The binding site on this DUF3598 domain-containing protein from Synechococcales poses a problem of mixed chemistry: its strands and loops set oily side chains close to both acidic and basic ones. A nanobody must cover the first kind while accommodating the charges. All structures here were models, and every outcome was predicted from them rather than measured.

Target: MPSSNRRANLLDHNAGHWEGSFIRLDGQGLESERFGTRLHVQELDGQIEAALTYLNTGKVATMRFVDPPDLMTISPEGHWSLGPDKTGPWPAVMELCLVDGERRRRVVVRHGAERLESVVVVVEARPGVADPAPAQPLRAVLVEGDEAPASCSWQLTADLTLTTALERRFGDPLAVKLCWQPEPGRRLVIERGYGANGLPQAQPAVLARLDHLGPKPW

Starting nanobody: QVQLAETGGGLVQPGGARTLSCAASESIDDFFWIGWYRQAPGKPRELVAEIDFDDFLIYGDSLKGRFTISRDNAANTVNLQMNNLAPEDTALYYCNAFNFGYTHFKFYWGQGTQVTVSS

Predicted structure:
């Protein structure tokens, strides 16, 4: 897609204000901390500015760019992923976001050299929209299924599932898939992956799907 | 470009103590994560300690109690206090930082500082 479409797709669905909760899970899926956030994404003087306020400390982290970086995947519906230019024998971080109108779900997934180390689950909605965070403490539940043998699925909330490797070795492919069912009969999916050589899969897939008939995932 | 510089390595006696410092080219409050990893010969890099996005402290397995990470905003450094050092703590110690941002979306690494605990 042309870069102007990517910029418009990002801003059309992600710009403005978001309020939410950041919920950190350790490598065993257990909540270790939680805090509220406020995010403002706007276009200023030809730049996109994302200003994230951590409500527990008042610190503000600001990211600015003219165009979304090439490493960022953005669908026409405004779903996006971000991650490194390559993976290696060092930790890797991926961020995936699914957007549904006035609500969105993000994960920040860190794999260490040998295992999944943490997952931050981010539950966000526009100001004034009811979208309560899950009950504290959050505990990810291992989901039995027909996933690939190297991957496991964690149910993060009643409507949100993360699929990724729990154990990792340098030289193995590495991927993160996020699936969100914001309402019955509608399922959104995004995935980001890296091959055995550590390079991004040539076409990182962003899938947004409606369930046709059943509770069968993905 | 983010630059990280480690100091404080060197030779130490068993049971000794040492403080490592990581100076950053940007404010240490701007990173989502900043902390320390280490790599002993023939082993993968492993987490030693880090300060997370809300000032939460995380330590690698079996290192809590002996190692303490702290922030020094006046010096703009992240410090690792290591106590009761043993030969198995011999490693190259790396400062590491991560930030959200298109220019910073990866882990940034210093060059490392060697800590050698004499046998």
């Amino acid at each position: 897609m042309p870069s102007s479409n990517r910029r418009a797709n990002l801003l059309d669905h992600n710009a403005g204000h978001w309020e939410g909760s950041f919920i950190r899970l350790d490598g065993q899926g257990l909540e270790s901390e939680r805090f509220g956030t406020r995010l403002h994404v706007q276009e200023l003087d030809g730049q996109i500015e994302a200003a994230l306020t951590y409500l527990n400390t008042g610190k503000v982290a600001t990211m600015r760019f003219v165009d979304p970086p090439d490493l960022m995947t953005i669908s026409p519906e405004g779903h996006w992923s971000l991650g490194p230019d390559k993976t290696g024998p060092w930790p890797a971080v991926m961020e995936l976001c699914l957007v549904d109108g006035e609500r969105r779900r993000r994960v920040v997934v860190r794999h260490g050299a040998e295992r999944l180390e943490s997952v931050v689950v981010v539950v966000e909605a526009r100001p004034g929209v009811a979208d309560p965070a899950p009950a504290q403490p959050l505990r990810a539940v291992l989901v039995e299924g027909d996933e690939a043998p190297a991957s496991c699925s964690w149910q993060l909330t009643a409507d949100l599932t993360l699929t990724t490797a729990l154990e990792r070795r340098f030289g193995d492919p590495l991927a993160v898939k996020l699936c969100w069912q914001p309402e019955p009969g509608r399922r959104l999916v995004i995935e980001r992956g890296y091959g055995a050589n550590g390079l991004p899969q040539a076409q990182p897939a962003v899938l947004a799907r409606l369930d046709h008939l059943g509770p069968k995932p993905w | 470009q983010v630059q990280l510089a480690e100091t404080g390595g060197g030779l130490v006696q068993p049971g000794g103590a040492r403080t490592l410092s990581c100076a950053a080219s940007e404010s240490i409050d701007d990173f989502f994560w900043i902390g320390w990893y280490r790599q002993a010969p023939g082993k993968p890099r492993e987490l030693v300690a880090e300060i997370d996005f809300d000032d939460f402290l995380i330590y690698g397995d079996s290192l809590k109690g002996r190692f303490t990470i702290s922030r020094d905003n006046a010096a703009n450094t992240v410090n690792l206090q290591m106590n009761n050092l043993a030969p198995e703590d011999t490693a190259l110690y790396y400062c590491n930082a991560f930030n959200f941002g298109y220019t910073h979306f990866k882990f940034y690494w210093g060059q490392g500082t060697q800590v050698t605990v004499s046998s």

Residues are numbered sequentially along each chain, not by an antibody scheme. All replacements were in the nanobody, and each round was compared with the working design, the best so far.

Round 1 tested F98L in CDR3, where the ring lay against target V93. The modelled interaction got weaker. The variant could not be placed reliably, but leucine may have covered the valine less well.

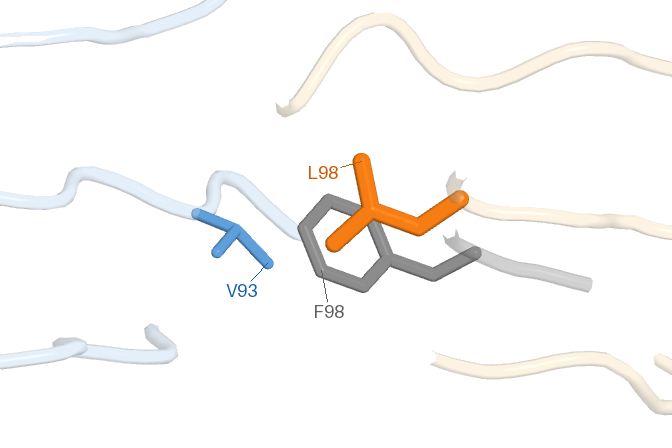
F98L near target V93, with the old side chain gray, the new one orange and target residues blue. In every panel, a dashed line is a polar contact in that particular model; the discussion ignores those that don't recur across predictions.

Round 2 introduced F53I in CDR2, replacing a ring that met target F35 and Y54. The change was computed to be unfavorable. Its pose was uncertain; a branched side chain may have suited these aromatic neighbors poorly.

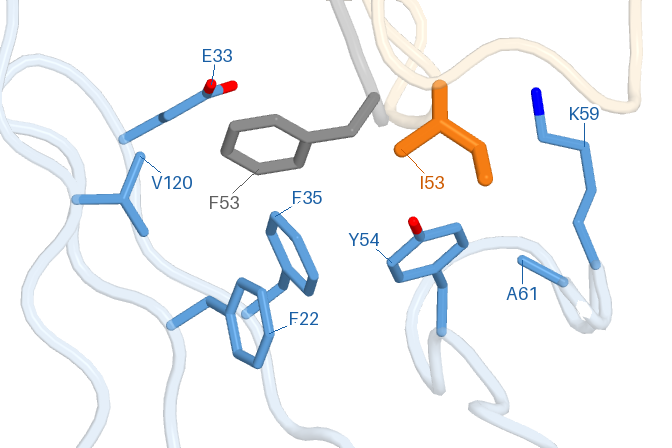
F53I laid onto the earlier pose, near target F35, Y54 and K59.

Round 3 combined W33F+I58R+Y102P. W33 in CDR1 contacted target V93 and R110, I58 in CDR2 grazed target R24, and Y102 in CDR3 met target F65 and P69. Predicted binding was about unchanged, and the set was dropped. No dependable pose emerged to explain this.

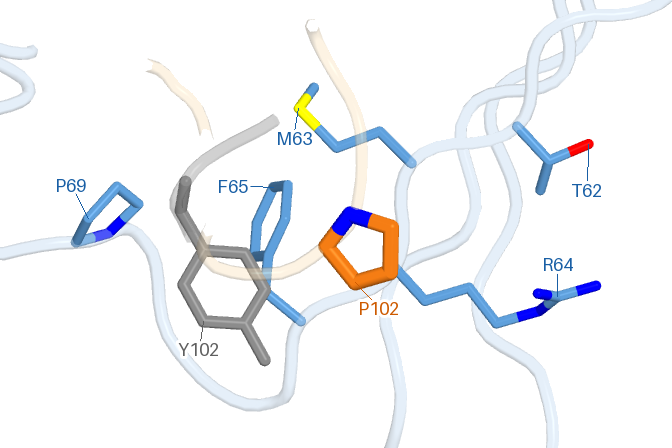
Y102P laid onto the earlier pose, near target M63, F65 and P69.

In round 4, F32H replaced a CDR1 ring resting on target F22. A weaker modelled interaction followed. The pose was unresolved, though histidine's polarity may have been a poor match for this surface.

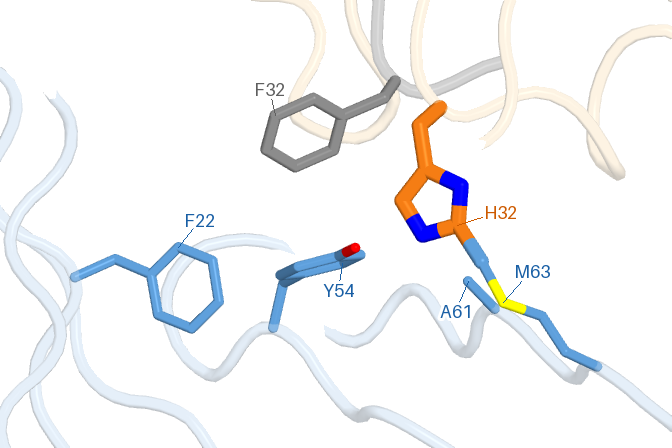
F32H near target F22, Y54, A61 and M63.

Round 5 put F32V at the same contact with target F22. This too was computed to be unfavorable, again without a trustworthy pose. Valine's shorter reach suggested that hydrophobicity alone was insufficient.

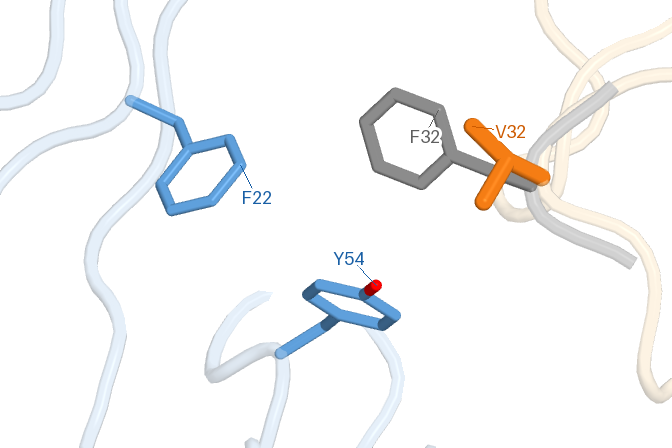
F32V near target F22 and Y54.

Round 6 joined F56Y+F100S+G101N. F56 in CDR2 lay against target E33; in CDR3, F100 contacted target E95 and V108, and G101 brushed target M63. The modelled interaction got stronger, and all three were kept. Y56 met target R24, S32 and E33 and hydrogen-bonded to S32, while S100 and N101 touched the target only lightly. The new bond may have helped offset lost contacts, including binder F32 with target F22, but no replacement was isolated.

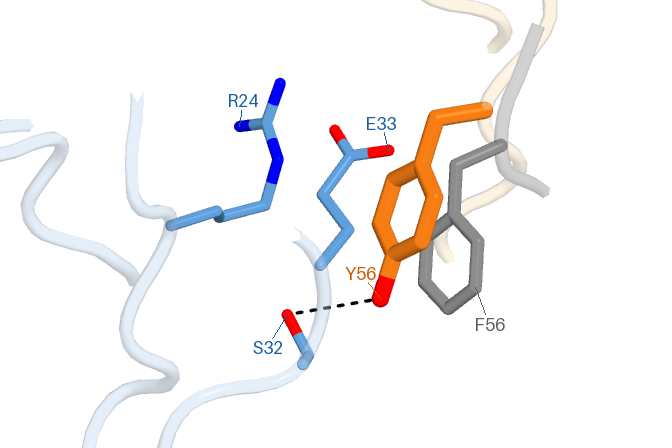
F56Y near target R24, S32 and E33.

Round 7 tried F53Y. The phenylalanine now contacted target Y54, K59 and A61, with a backbone hydrogen bond to K59. The replacement was computed to be strongly unfavorable. No reliable pose was found; the hydroxyl may have lacked room or a partner in this arrangement.

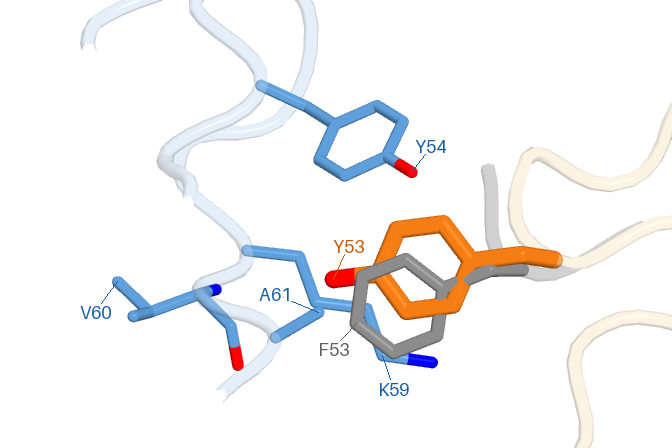
F53Y near target Y54, K59, V60 and A61.

Round 8 applied W33Q+S100F+F105I. W33 covered target V93 and R110, S100 grazed target M63, and F105 in CDR3 lay across target L82, G83 and V93. The modelled interaction became much weaker, and the pose was uncertain. Removing both rings around target V93 was a plausible cause, though S100F could also have contributed.

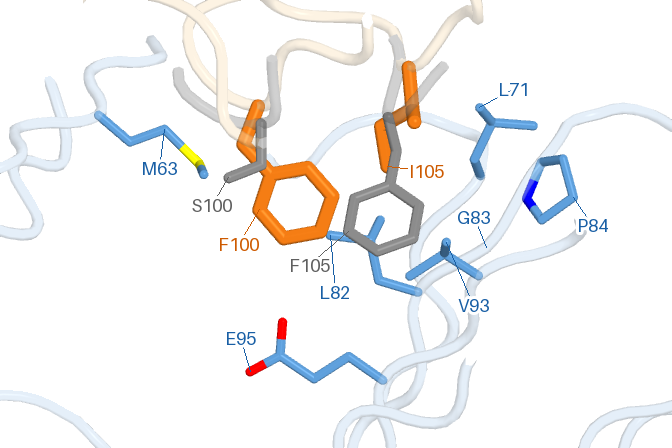
F105I and S100F near target M63, L82, G83, V93 and E95.

Round 9 examined F32Y, where the ring now only skimmed target Y54. The computed effect was unfavorable. Tyrosine made slight contact with target V108, and binder F53 lost its backbone bond to target K59. With histidine and valine also disfavored, phenylalanine's shape and nonpolar character both seemed to matter.

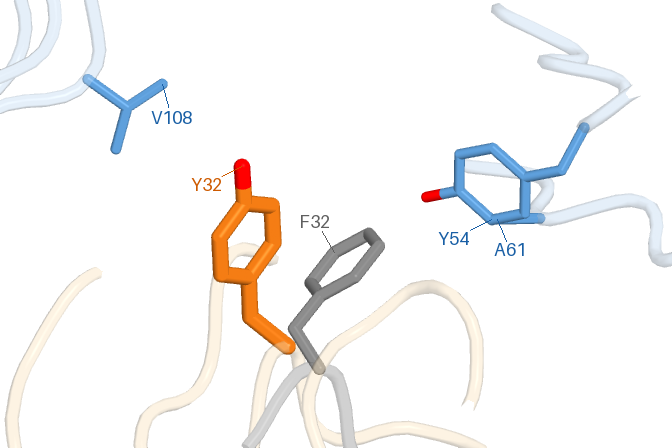
F32Y near target Y54, A61 and V108.

In round 10, D54Y replaced a CDR2 aspartate that touched target F35 and Y54 and sat near the like-charged target E33. The modelled interaction weakened. The variant had no dependable placement, but added bulk or lost charge may have outweighed any relief from repulsion.

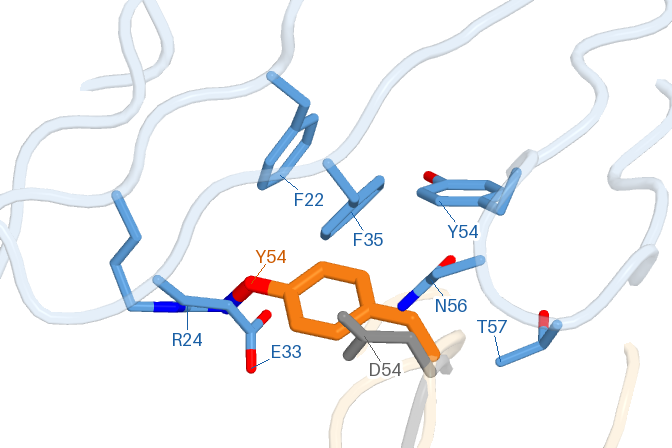
D54Y near target R24, E33, F35, Y54 and N56.

Round 11 tested Y102P alone; the tyrosine by then had no consistent target contact. The modelled interaction got much stronger, and proline was carried forward. It nestled against target F65, P69, M72 and L82, while binder T103 gained contact with F65. Its compact, rigid ring probably fitted this hydrophobic patch and steadied the loop. Round 3 had shown no such gain, but the accompanying residues differed.

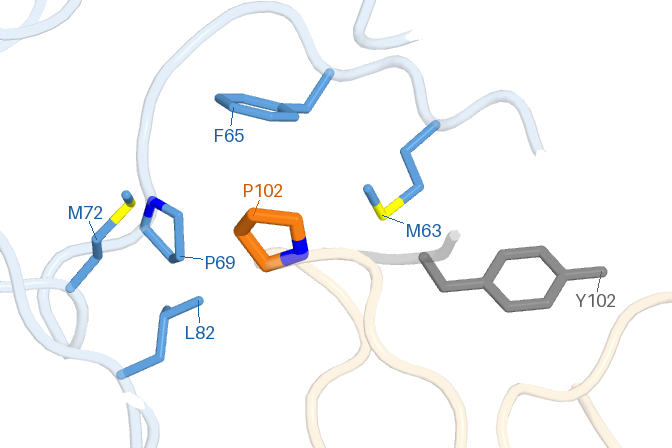
Y102P, with the old binder laid onto the new pose, near target M63, F65, P69, M72 and L82.

Round 12 made F105Y, at a ring touching target L82, G83, V93 and E95. The computed effect was about neutral, so F105 stayed. Tyrosine kept these contacts except E95, and gains and losses elsewhere may have cancelled.

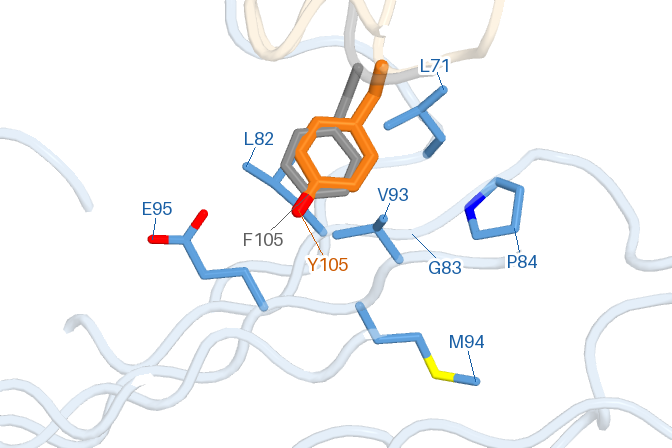
F105Y near target L82, G83, V93 and E95.

Round 13 altered CDR2 with F53Y+D54E+Y56K. F53 met target F22, F35 and Y54; D54 touched target F35 and hydrogen-bonded to N56; Y56 contacted target E33 and bonded to the S32 backbone. The modelled interaction hardly changed, and the set was not kept. Target R24 gained a hydrogen bond from binder Y53 and a salt bridge from E54, but faced the like-charged K56. These effects may have balanced, and the hydroxyl's partner might explain the contrast with round 7.

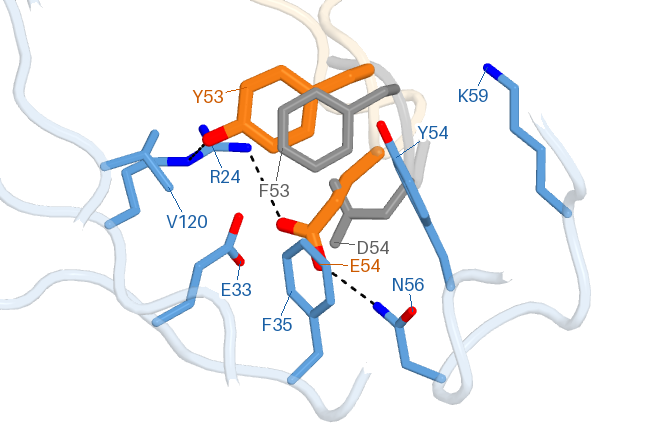
F53Y and D54E near target R24, E33, F35, Y54 and N56.

Round 14 paired H104R+F105Y in CDR3. H104 had no persistent contact, and F105 covered target L82, G83, V93 and E95. The pair was computed to be favorable and was retained. Y105 preserved the nonpolar contacts and hydrogen-bonded to target E95. Since F105Y alone had been neutral, arginine apparently contributed, but it found no steady partner and the contacts did not show how.

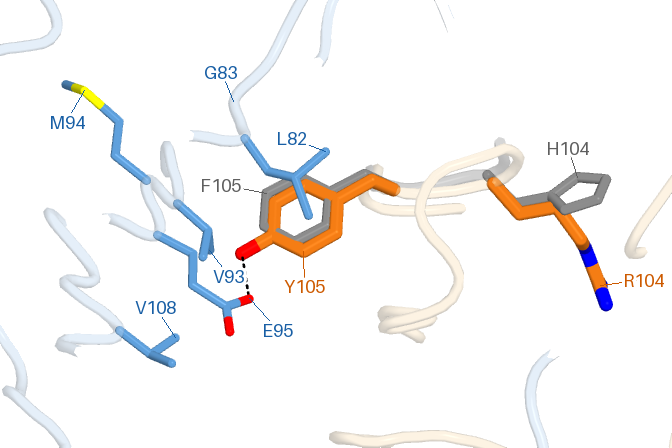
F105Y and H104R near target L82, G83, V93 and E95.

Round 15 tested I58R alone, replacing an isoleucine that now rested on target R24. The modelled interaction strengthened, and arginine entered the working design. It hydrogen-bonded to the backbone of target E117, while binder D54 gained a salt bridge with target R24. These gains probably outweighed the nearby positive charge of target R110 and a lost salt bridge between binder D55 and target K59.

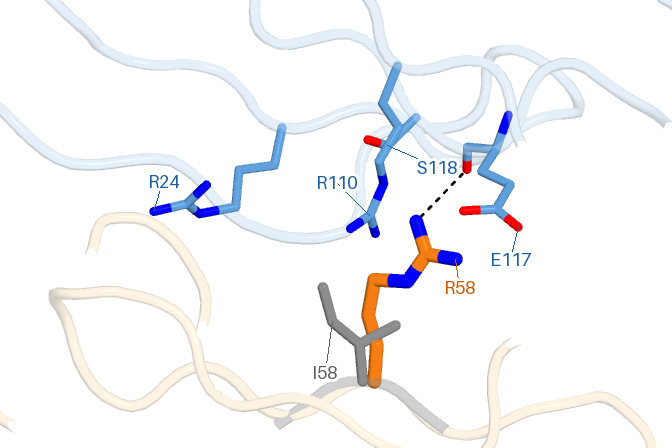
I58R near target R24, R110, E117 and S118.

Round 16 combined F53E+Y56R+S100I. F53 lay along target Y54, K59, V60 and A61; Y56 met target R24 and E33 and bonded to S32; S100 brushed target M63. A much weaker modelled interaction resulted. R56 formed a salt bridge with target E33, but E53 and I100 made only glancing contacts. Loss of the ring at 53 was a likely contributor, although it was not isolated.

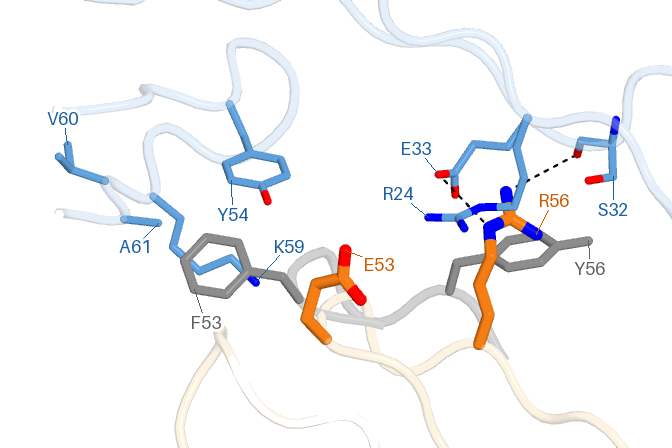
F53E and Y56R near target R24, S32, E33, Y54 and K59.

Round 17 tried W33F, where tryptophan contacted target V93 and R110. Predicted binding stayed about level, and W33 was kept. Phenylalanine reached the same residues, suggesting that a smaller ring sufficed.

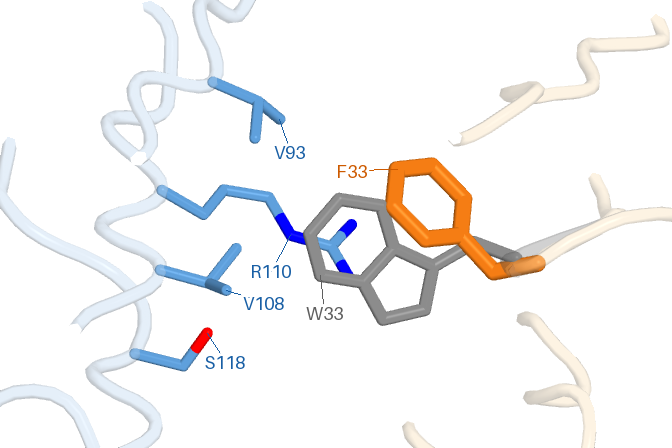
W33F near target V93, V108, R110 and S118.

The best design overall came from round 15 and carried F56Y+I58R+F100S+G101N+Y102P+H104R+F105Y. Its modelled interaction was much stronger than the starting nanobody's, and its interface was predicted with confidence.

Final nanobody: QVQLAETGGGLVQPGGARTLSCAASESIDDFFWIGWYRQAPGKPRELVAEIDFDDYLRYGDSLKGRFTISRDNAANTVNLQMNNLAPEDTALYYCNAFNSNPTRYKFYWGQGTQVTVSS

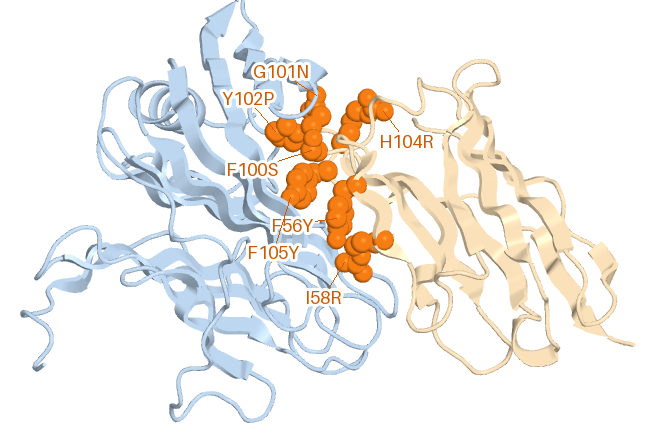
The final complex, with the target pale blue, the nanobody pale orange and side chains that differ from the start as orange spheres.

The predictions favored a binder that covered target V93 and its neighbors with aromatic rings at positions 33, 98, 105 and 107, and placed a compact proline at 102 against target F65, P69, M72 and L82. Phenylalanine was preferred at binder 32, beside target F22, and at 53, along target Y54 and K59. Polar contacts completed the interface: binder acids at 50, 52 and 54 paired with target R110 or R24, tyrosines at 56 and 105 bonded to target S32 and E95, and arginine at 58 reached the E117 backbone. Support for the tyrosines, and for S100, N101 and R104, came only from combined replacements.

The predictions argued against trading the binder's rings at 32, 53 or 98 for aliphatic side chains, adding a hydroxyl alone at 32 or 53, or placing histidine at 32 or tyrosine at 54. Nearby like charges appeared tolerable where a residue also made a hydrogen bond or salt bridge.